The binder covers a largely helical surface of ribosome-binding factor A from a Parcubacteria group bacterium. This surface spans a central helix, the C-terminal helix and the neighbouring strands, and it mixes exposed hydrophobic side chains with charged ones. The binder is a 73-residue minibinder with two helices.

Target sequence: MRKIKKGKLEEIIHRLAAEFARDTASDTSLLTITRVELSPTGKEAKIYFTTMPENRENAALKFLIRKIPEFRKYVRVKSRIGVVPRIDFTIDYGERNRQRLDELSKKE

Starting binder: HKLLKKFYKEEMKEFKSKLKYNIKSYKELMEKIKNGEGTEDIKEQAIALYRAIEDLLKYMPEFEKLYKEKLKQ

Computed backbone of the complex, before any changes:
Amino acid sequence: MRKIKKGKLEEIIHRLAAEFARDTASDTSLLTITRVELSPTGKEAKIYFTTMPENRENAALKFLIRKIPEFRKYVRVKSRIGVVPRIDFTIDYGERNRQRLDELSKKE
Amino acid sequence: HKLLKKFYKEEMKEFKSKLKYNIKSYKELMEKIKNGEGTEDIKEQAIALYRAIEDLLKYMPEFEKLYKEKLKQ
Repeated sequence: MRKIKKGKLEEIIHRLAAEFARDTASDTSLLTITRVELSPTGKEAKIYFTTMPENRENAALKFLIRKIPEFRKYVRVKSRIGVVPRIDFTIDYGERNRQRLDELSKKE
Repeated sequence: HKLLKKFYKEEMKEFKSKLKYNIKSYKELMEKIKNGEGTEDIKEQAIALYRAIEDLLKYMPEFEKLYKEKLKQ
């Protein structure tokens, strides 16, 4: 019996989160899962996302937080993971802003 | 660095607005819990919102640090 490595578990959760968001957010703007970060023990997963347009991120956050129990059930059903990590959704502030700062610093 | 400064100021203003809105939402959920209206879902939402506030407060100084580093370049 083989343990699931932390990196593989992140990939599984990322894929399932992207599928879940696509399947359940039929009336929501474009919601993109950008990365998943597991805690060192693997018992907690932080799932980062962005929205298009950007001003919809708070509405998306509230939607995703409300859907955490359903998403955990989705992960349990769609994967062979015996123990589903605690899920925490958050807006991905860092990636977009880092890229924009880099672009603007080059223009001047 | 005019464009860089403008972007930073606008984004920090947005972060402060997000922080204010999230804190208001958190307080509303905590009031429901205090008044006996706290379902398990409401309590979970409050916990998640509190963590979102903490993450935003942690990120804002990191964004300022990155901005200052780019100003030196």

All structures and outcomes here come from computation, with nothing measured by experiment. Substitutions are always in the binder, and each candidate is compared with the baseline, the best design so far.

We begin with Y to F at position 21, where the tyrosine hydrogen-bonds to target K62. The substitution is predicted to be neutral, and the baseline stays. Phenylalanine lacks the hydroxyl and keeps no steady contact, which suggests that this bond contributes little.

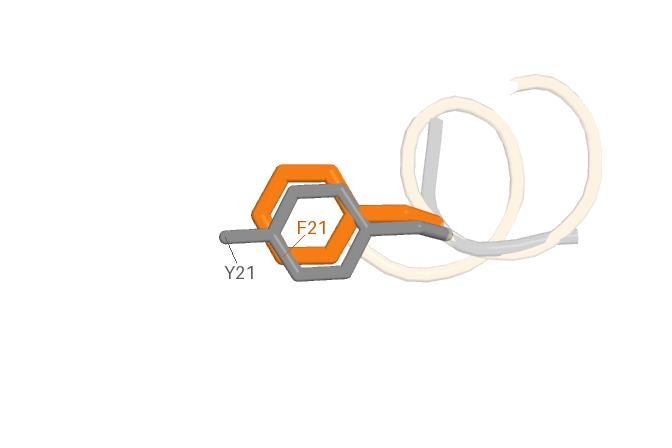
Y to F at position 21, with the old side chain gray and the new one orange; target residues, blue in close-ups, are too distant to appear here. The close-ups each come from a single predicted structure, whose polar contacts are dashed; the text goes by what most predictions agree on, which may be fewer bonds.

The next candidate combines H to N at position 1, F to W at 7 and L to V at 49. The backbone of H1 bonds to target E108, F7 lies against target N97, R100, L101 and L104, and L49 has no stable partner. It scores below the baseline and cannot be placed reliably. Tryptophan may be too bulky for this site, though its effect is not isolated.

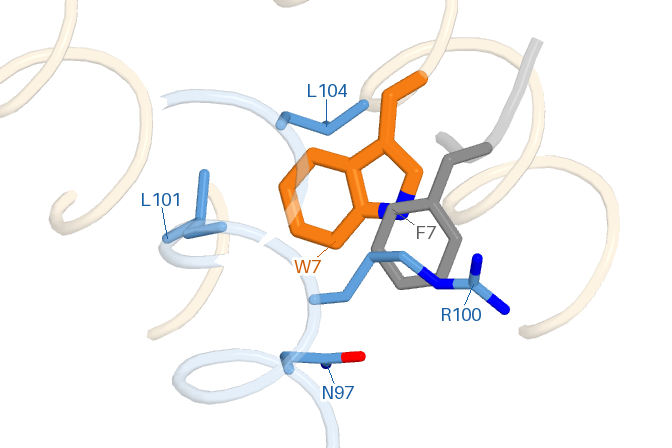
F to W at position 7, with target N97, R100, L101 and L104.

Now take L to F at position 3 and L to A at 56. These leucines rest on target L104 and Y93 respectively, and the backbone of L3 also bonds to target E108. The modelled interface deteriorates, leaving the binding mode uncertain. Alanine probably covers Y93 poorly, but the larger ring at 3 could also be responsible.

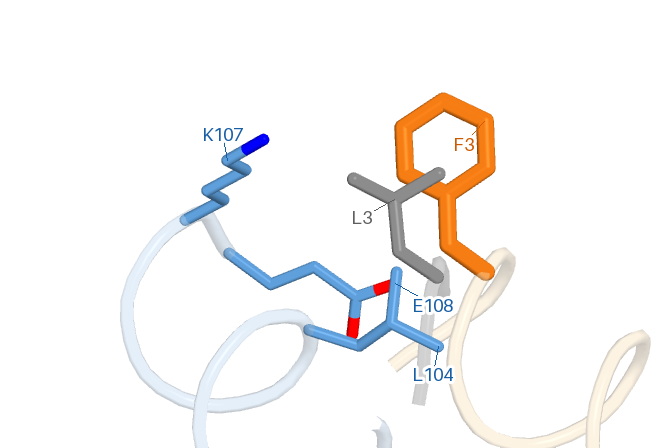
L to F at position 3, with target L104, K107 and E108.

Consider E to Y at position 11, E to D at 44 and D to N at 55. E11 grazes target N97, binder E44 grazes target I65, and D55 forms a salt bridge with target K46 while lying near the like-charged D88. The set is predicted to be neutral and is not kept. With no dependable pose, we cannot tell whether its effects are small or cancel out.

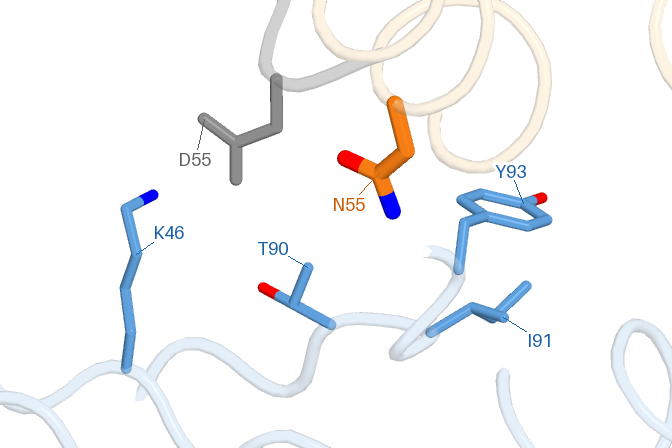
D to N at position 55, with target K46, T90, I91 and Y93.

Another candidate pairs F to L at position 15 with K to M at 70. F15 contacts target Y93, while K70 forms a salt bridge with target D102 and touches S105. It scores level with the baseline, which stands. Leucine still reaches Y93, methionine lies against target L101 and D102, and the backbone bond from binder K2 to target E108 disappears. New nonpolar contact may offset the lost polar ones.

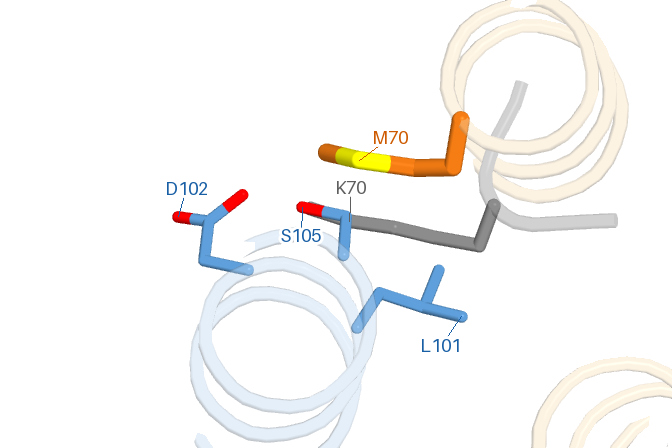
K to M at position 70, with target L101, D102 and S105.

Next come K to F at position 2, L to I at 4 and F to S at 7. The original residues supply a backbone bond to target E108, contact with L101, and the ring spanning N97 to L104. The combination is predicted to be deleterious, with no trustworthy pose. A likely contributor is the small, polar serine, which would leave the target's leucines uncovered.

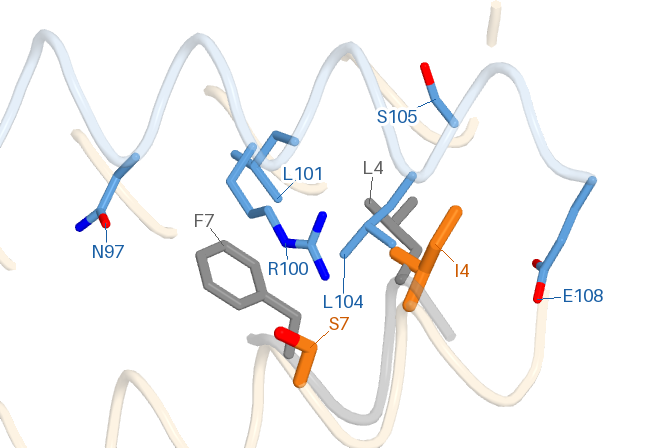
F to S at position 7 and L to I at 4, overlaid on the earlier pose near target N97, R100, L101 and L104.

L to Q at position 4 is tried with E to N at 11. The leucine sits on target L101, and the glutamate only brushes target N97. This pair scores below the baseline, and its placement is unresolved. Glutamine is plausibly a poor partner for a leucine, although asparagine may share the blame.

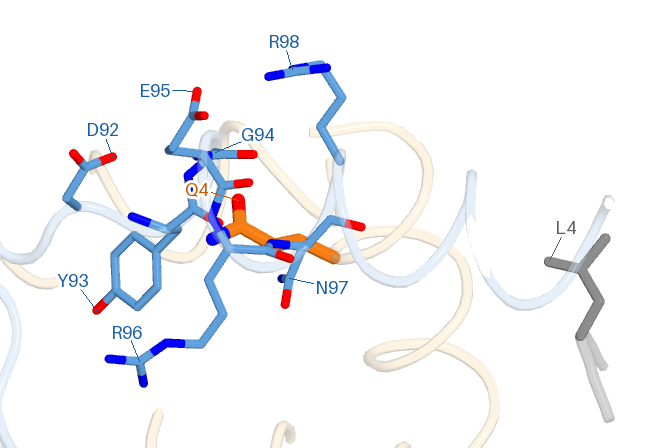
L to Q at position 4, overlaid on the earlier pose, with target residues D92 to R98.

D to S at position 55 replaces the aspartate lying between target K46 and D88. The modelled interface improves, giving a new baseline. Serine contacts target Y93 and carries no charge, so relief of repulsion from D88 may outweigh the lost salt bridge. Asparagine also removed the charge, without a gain, but it is larger and came with other substitutions.

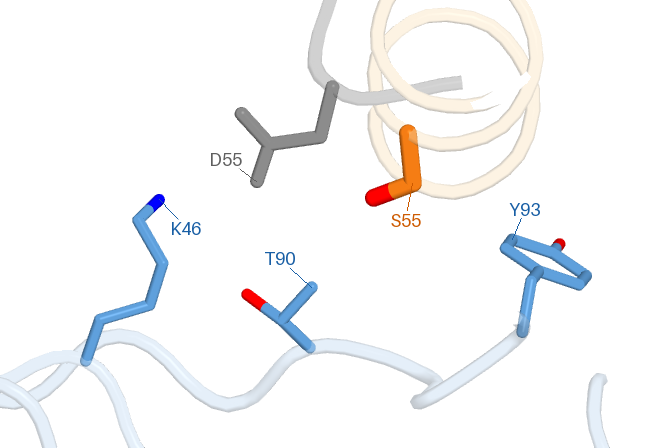
D to S at position 55, with target K46, T90 and Y93.

L to M at position 49 alters a residue now just within reach of target N58. The score is essentially unchanged, and leucine stays. Methionine settles against N58, binder E44 meets target R66, and binder Y59 bonds to the backbone of target Y93. Additional contacts evidently need not make a better design.

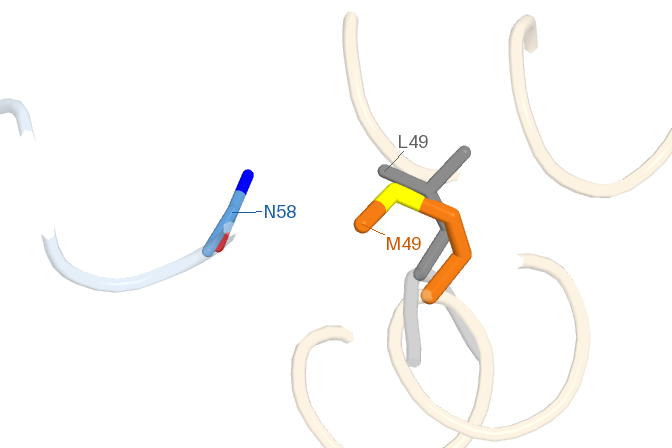
L to M at position 49, with target N58.

H to F at position 1 and L to F at 4 change the residues touching target E108 and L101. The modelled interface deteriorates, and no clear arrangement emerges. Both additions are hydrophobic, so the trouble may be shape, perhaps a ring fitting poorly where leucine sat.

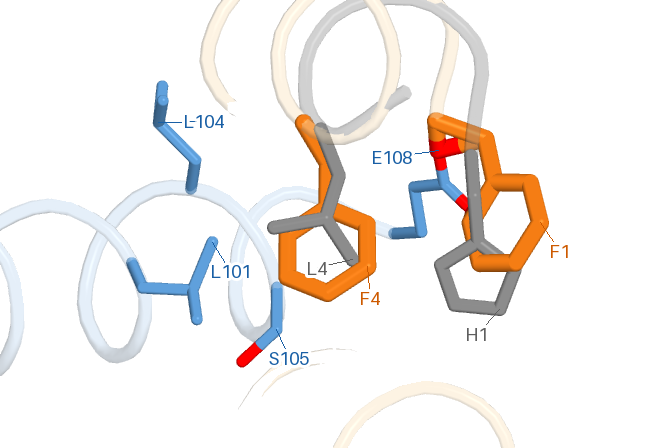
H to F at position 1 and L to F at 4, with target L101, L104, S105 and E108.

The following candidate has L to V at position 3, F to K at 7 and L to V at 66. All three originals face the target's C-terminal helix, with L66 against R98 and L101. It scores far below the baseline and has no reliable pose. Shortening two leucines while placing a positive charge near target R100 probably disrupts the hydrophobic patch.

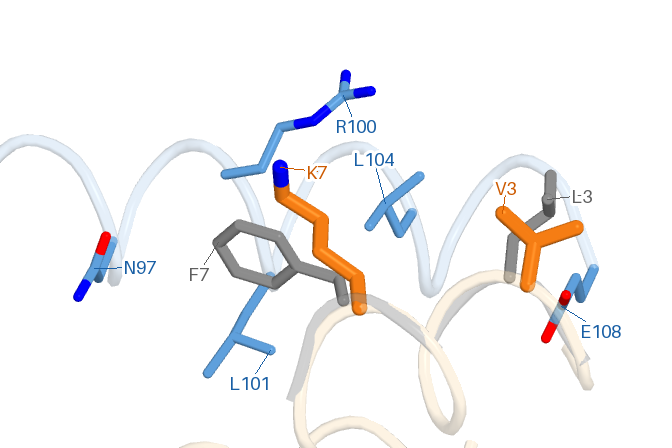
F to K at position 7 and L to V at 3, overlaid on the earlier pose near target R100, L101 and L104.

Now we try A to I at position 48, R to Q at 51 and Q to L at 73. In this baseline A48 touches target K62, R51 contacts target I65 and pairs with D88, and Q73 skims target S105. The set is predicted to be deleterious, and its geometry is uncertain. Crowding at 48 and loss of the salt bridge are both possible causes.

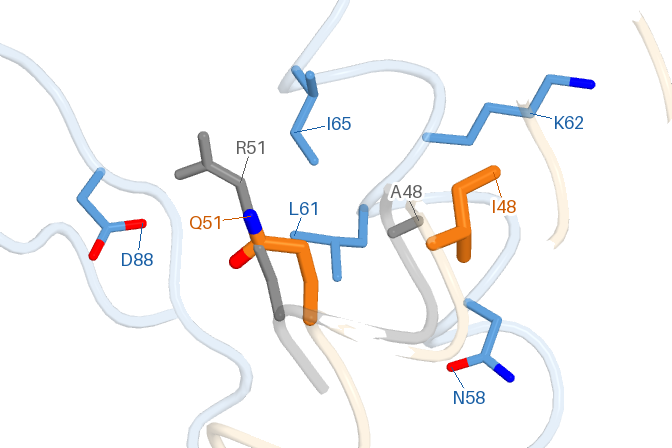
A to I at position 48 and R to Q at 51, with target L61, K62, I65 and D88.

E to K at position 14 reverses a charge that has no steady target contact. The candidate scores above the baseline and replaces it. Lysine has no steady partner either, and the one addition is a distant hydrogen bond from binder H1 to target E108. The contacts offer little explanation, though longer-range attraction to target E54 and E57 is conceivable.

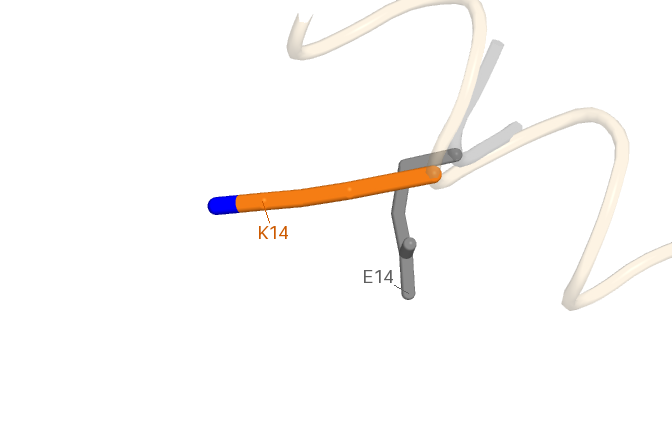
E to K at position 14, with no target residue close enough to draw.

E to R at position 11 reverses another charge, on the residue at the fringe of target N97. The modelled interface deteriorates sharply. No convincing pose remains, so the contacts cannot tell us why.

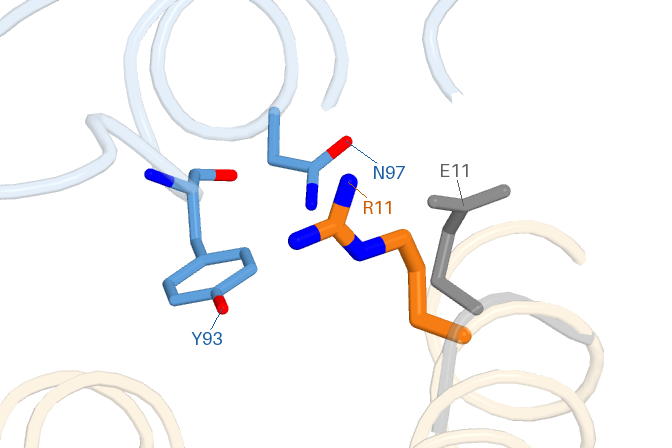
E to R at position 11, overlaid on the earlier pose, with target Y93 and N97.

K to S at position 18 comes with N to Y at 22. K18 forms salt bridges with target E54 and E57, and N22 hydrogen-bonds to target N58. The pair is predicted to be beneficial and is carried forward. The binder shifts: both new residues hydrogen-bond to N58, and the tyrosine also lies against N58 and L61. Binder Y21 and S25 engage target K62, while D41 and E44 release it and F7 leaves target N97. Closer packing along the central helix may repay the lost salt bridges.

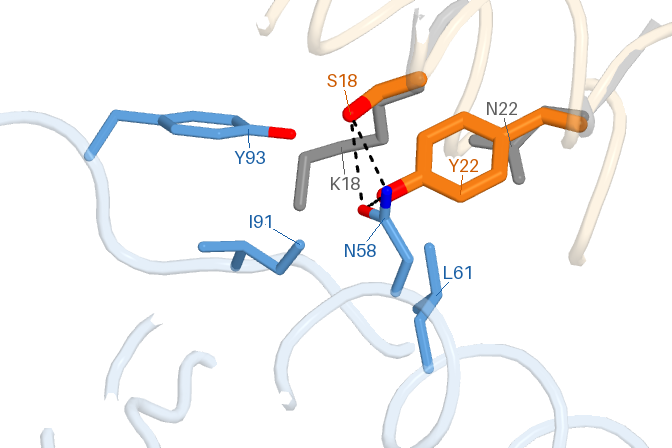
K to S at position 18 and N to Y at 22, with the old binder overlaid on the new pose near target N58 and L61.

Next are L to V at position 3, Y to F at 21 and D to E at 41. The originals contact target L104 and E108, N58 and K62, and P69, respectively. The candidate scores below the baseline. Each replacement keeps its partners, but binder A52 loses target L61. This may reflect looser packing, though the contacts single out no substitution.

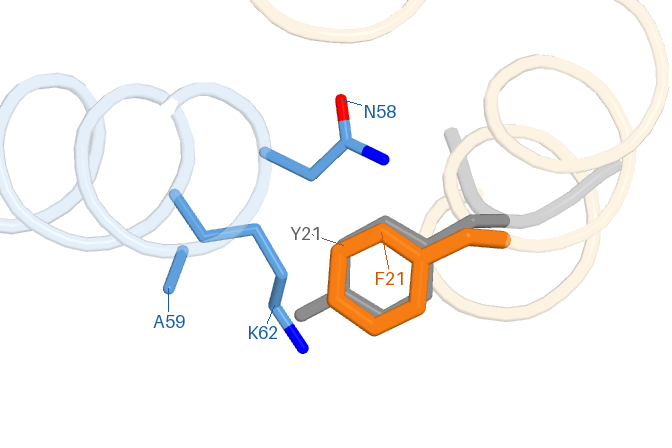
Y to F at position 21, with target N58, A59 and K62.

We turn to S to E at position 25, M to V at 30 and L to M at 49. S25 touches and hydrogen-bonds to target K62, M30 has no lasting contact, and L49 now rests on target I65. The modelled interface improves, and all three are kept. Glutamate forms salt bridges with target K62 and R66, methionine stays on I65, and valine finds no partner. Charge pairing is the likeliest reason, although it is not tested alone.

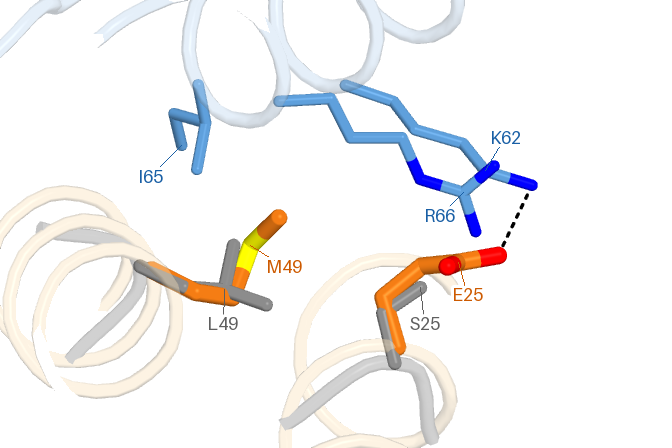
S to E at position 25 and L to M at 49, with target K62, I65 and R66.

E to R at position 11 returns, together with K to N at 58. E11 now lies near the like-charged target E54, and binder K58 makes no steady contact. The pair scores above the baseline and is adopted. Arginine forms a salt bridge with E54 and both touches and hydrogen-bonds to target N97, while binder K14 pairs with target E57. The new asparagine has no partner. The same arginine was strongly deleterious earlier, so its value seems to depend on context, perhaps the shifted pose, the removal of K18 or the accompanying asparagine.

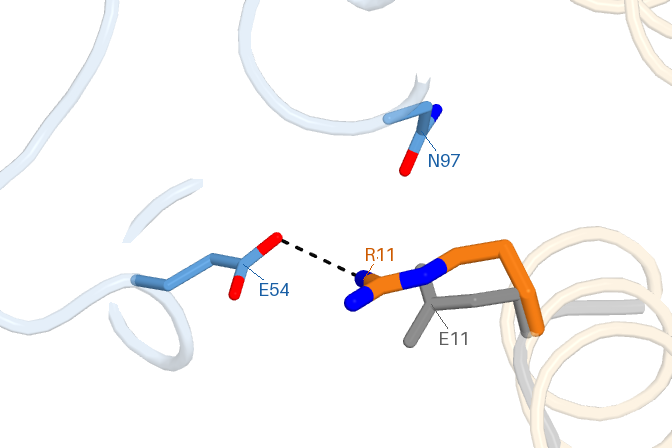
E to R at position 11, with target E54 and N97.

This candidate is the best overall, scoring far above the start with a confidently predicted interface. It carries the new residues R11, K14, S18, Y22, E25, V30, M49, S55 and N58.

Final binder: HKLLKKFYKERMKKFKSSLKYYIKEYKELVEKIKNGEGTEDIKEQAIAMYRAIESLLNYMPEFEKLYKEKLKQ

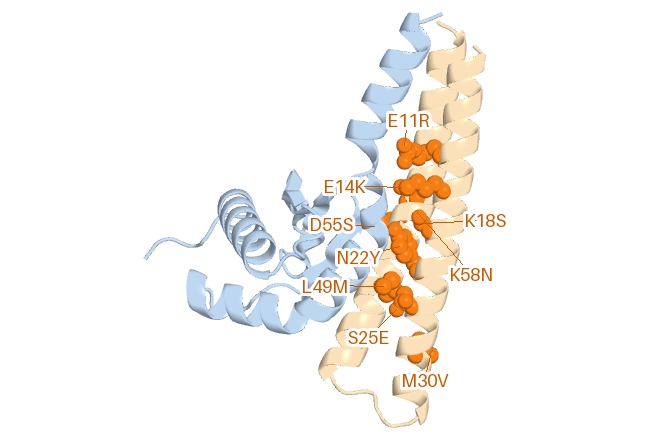
The final complex, with the target pale blue, the binder pale orange and the side chains that differ from the start as orange spheres.

The predictions favor keeping a hydrophobic core: binder L3, L4, F7, F63 and L66 over target L101 and L104, and F15, L56 and Y59 around target Y93. Every candidate altering position 3, 4 or 7 scores lower, although always with several substitutions at once, so changes of size or polarity there are best avoided. Along the central helix, the predictions favor a small polar residue at 18 and tyrosine at 22 against target N58, with nonpolar side chains at 48, 49 and 52 over target I65 and L61.

Around this core, the models prefer complementary charges: glutamate at 25 by target K62, and basic residues at 11 and 14 by target E54 and E57, with arginine at 11 favored only in its final setting. Position 55, near target D88, does better with a small uncharged serine than with an acid, even one that makes a salt bridge.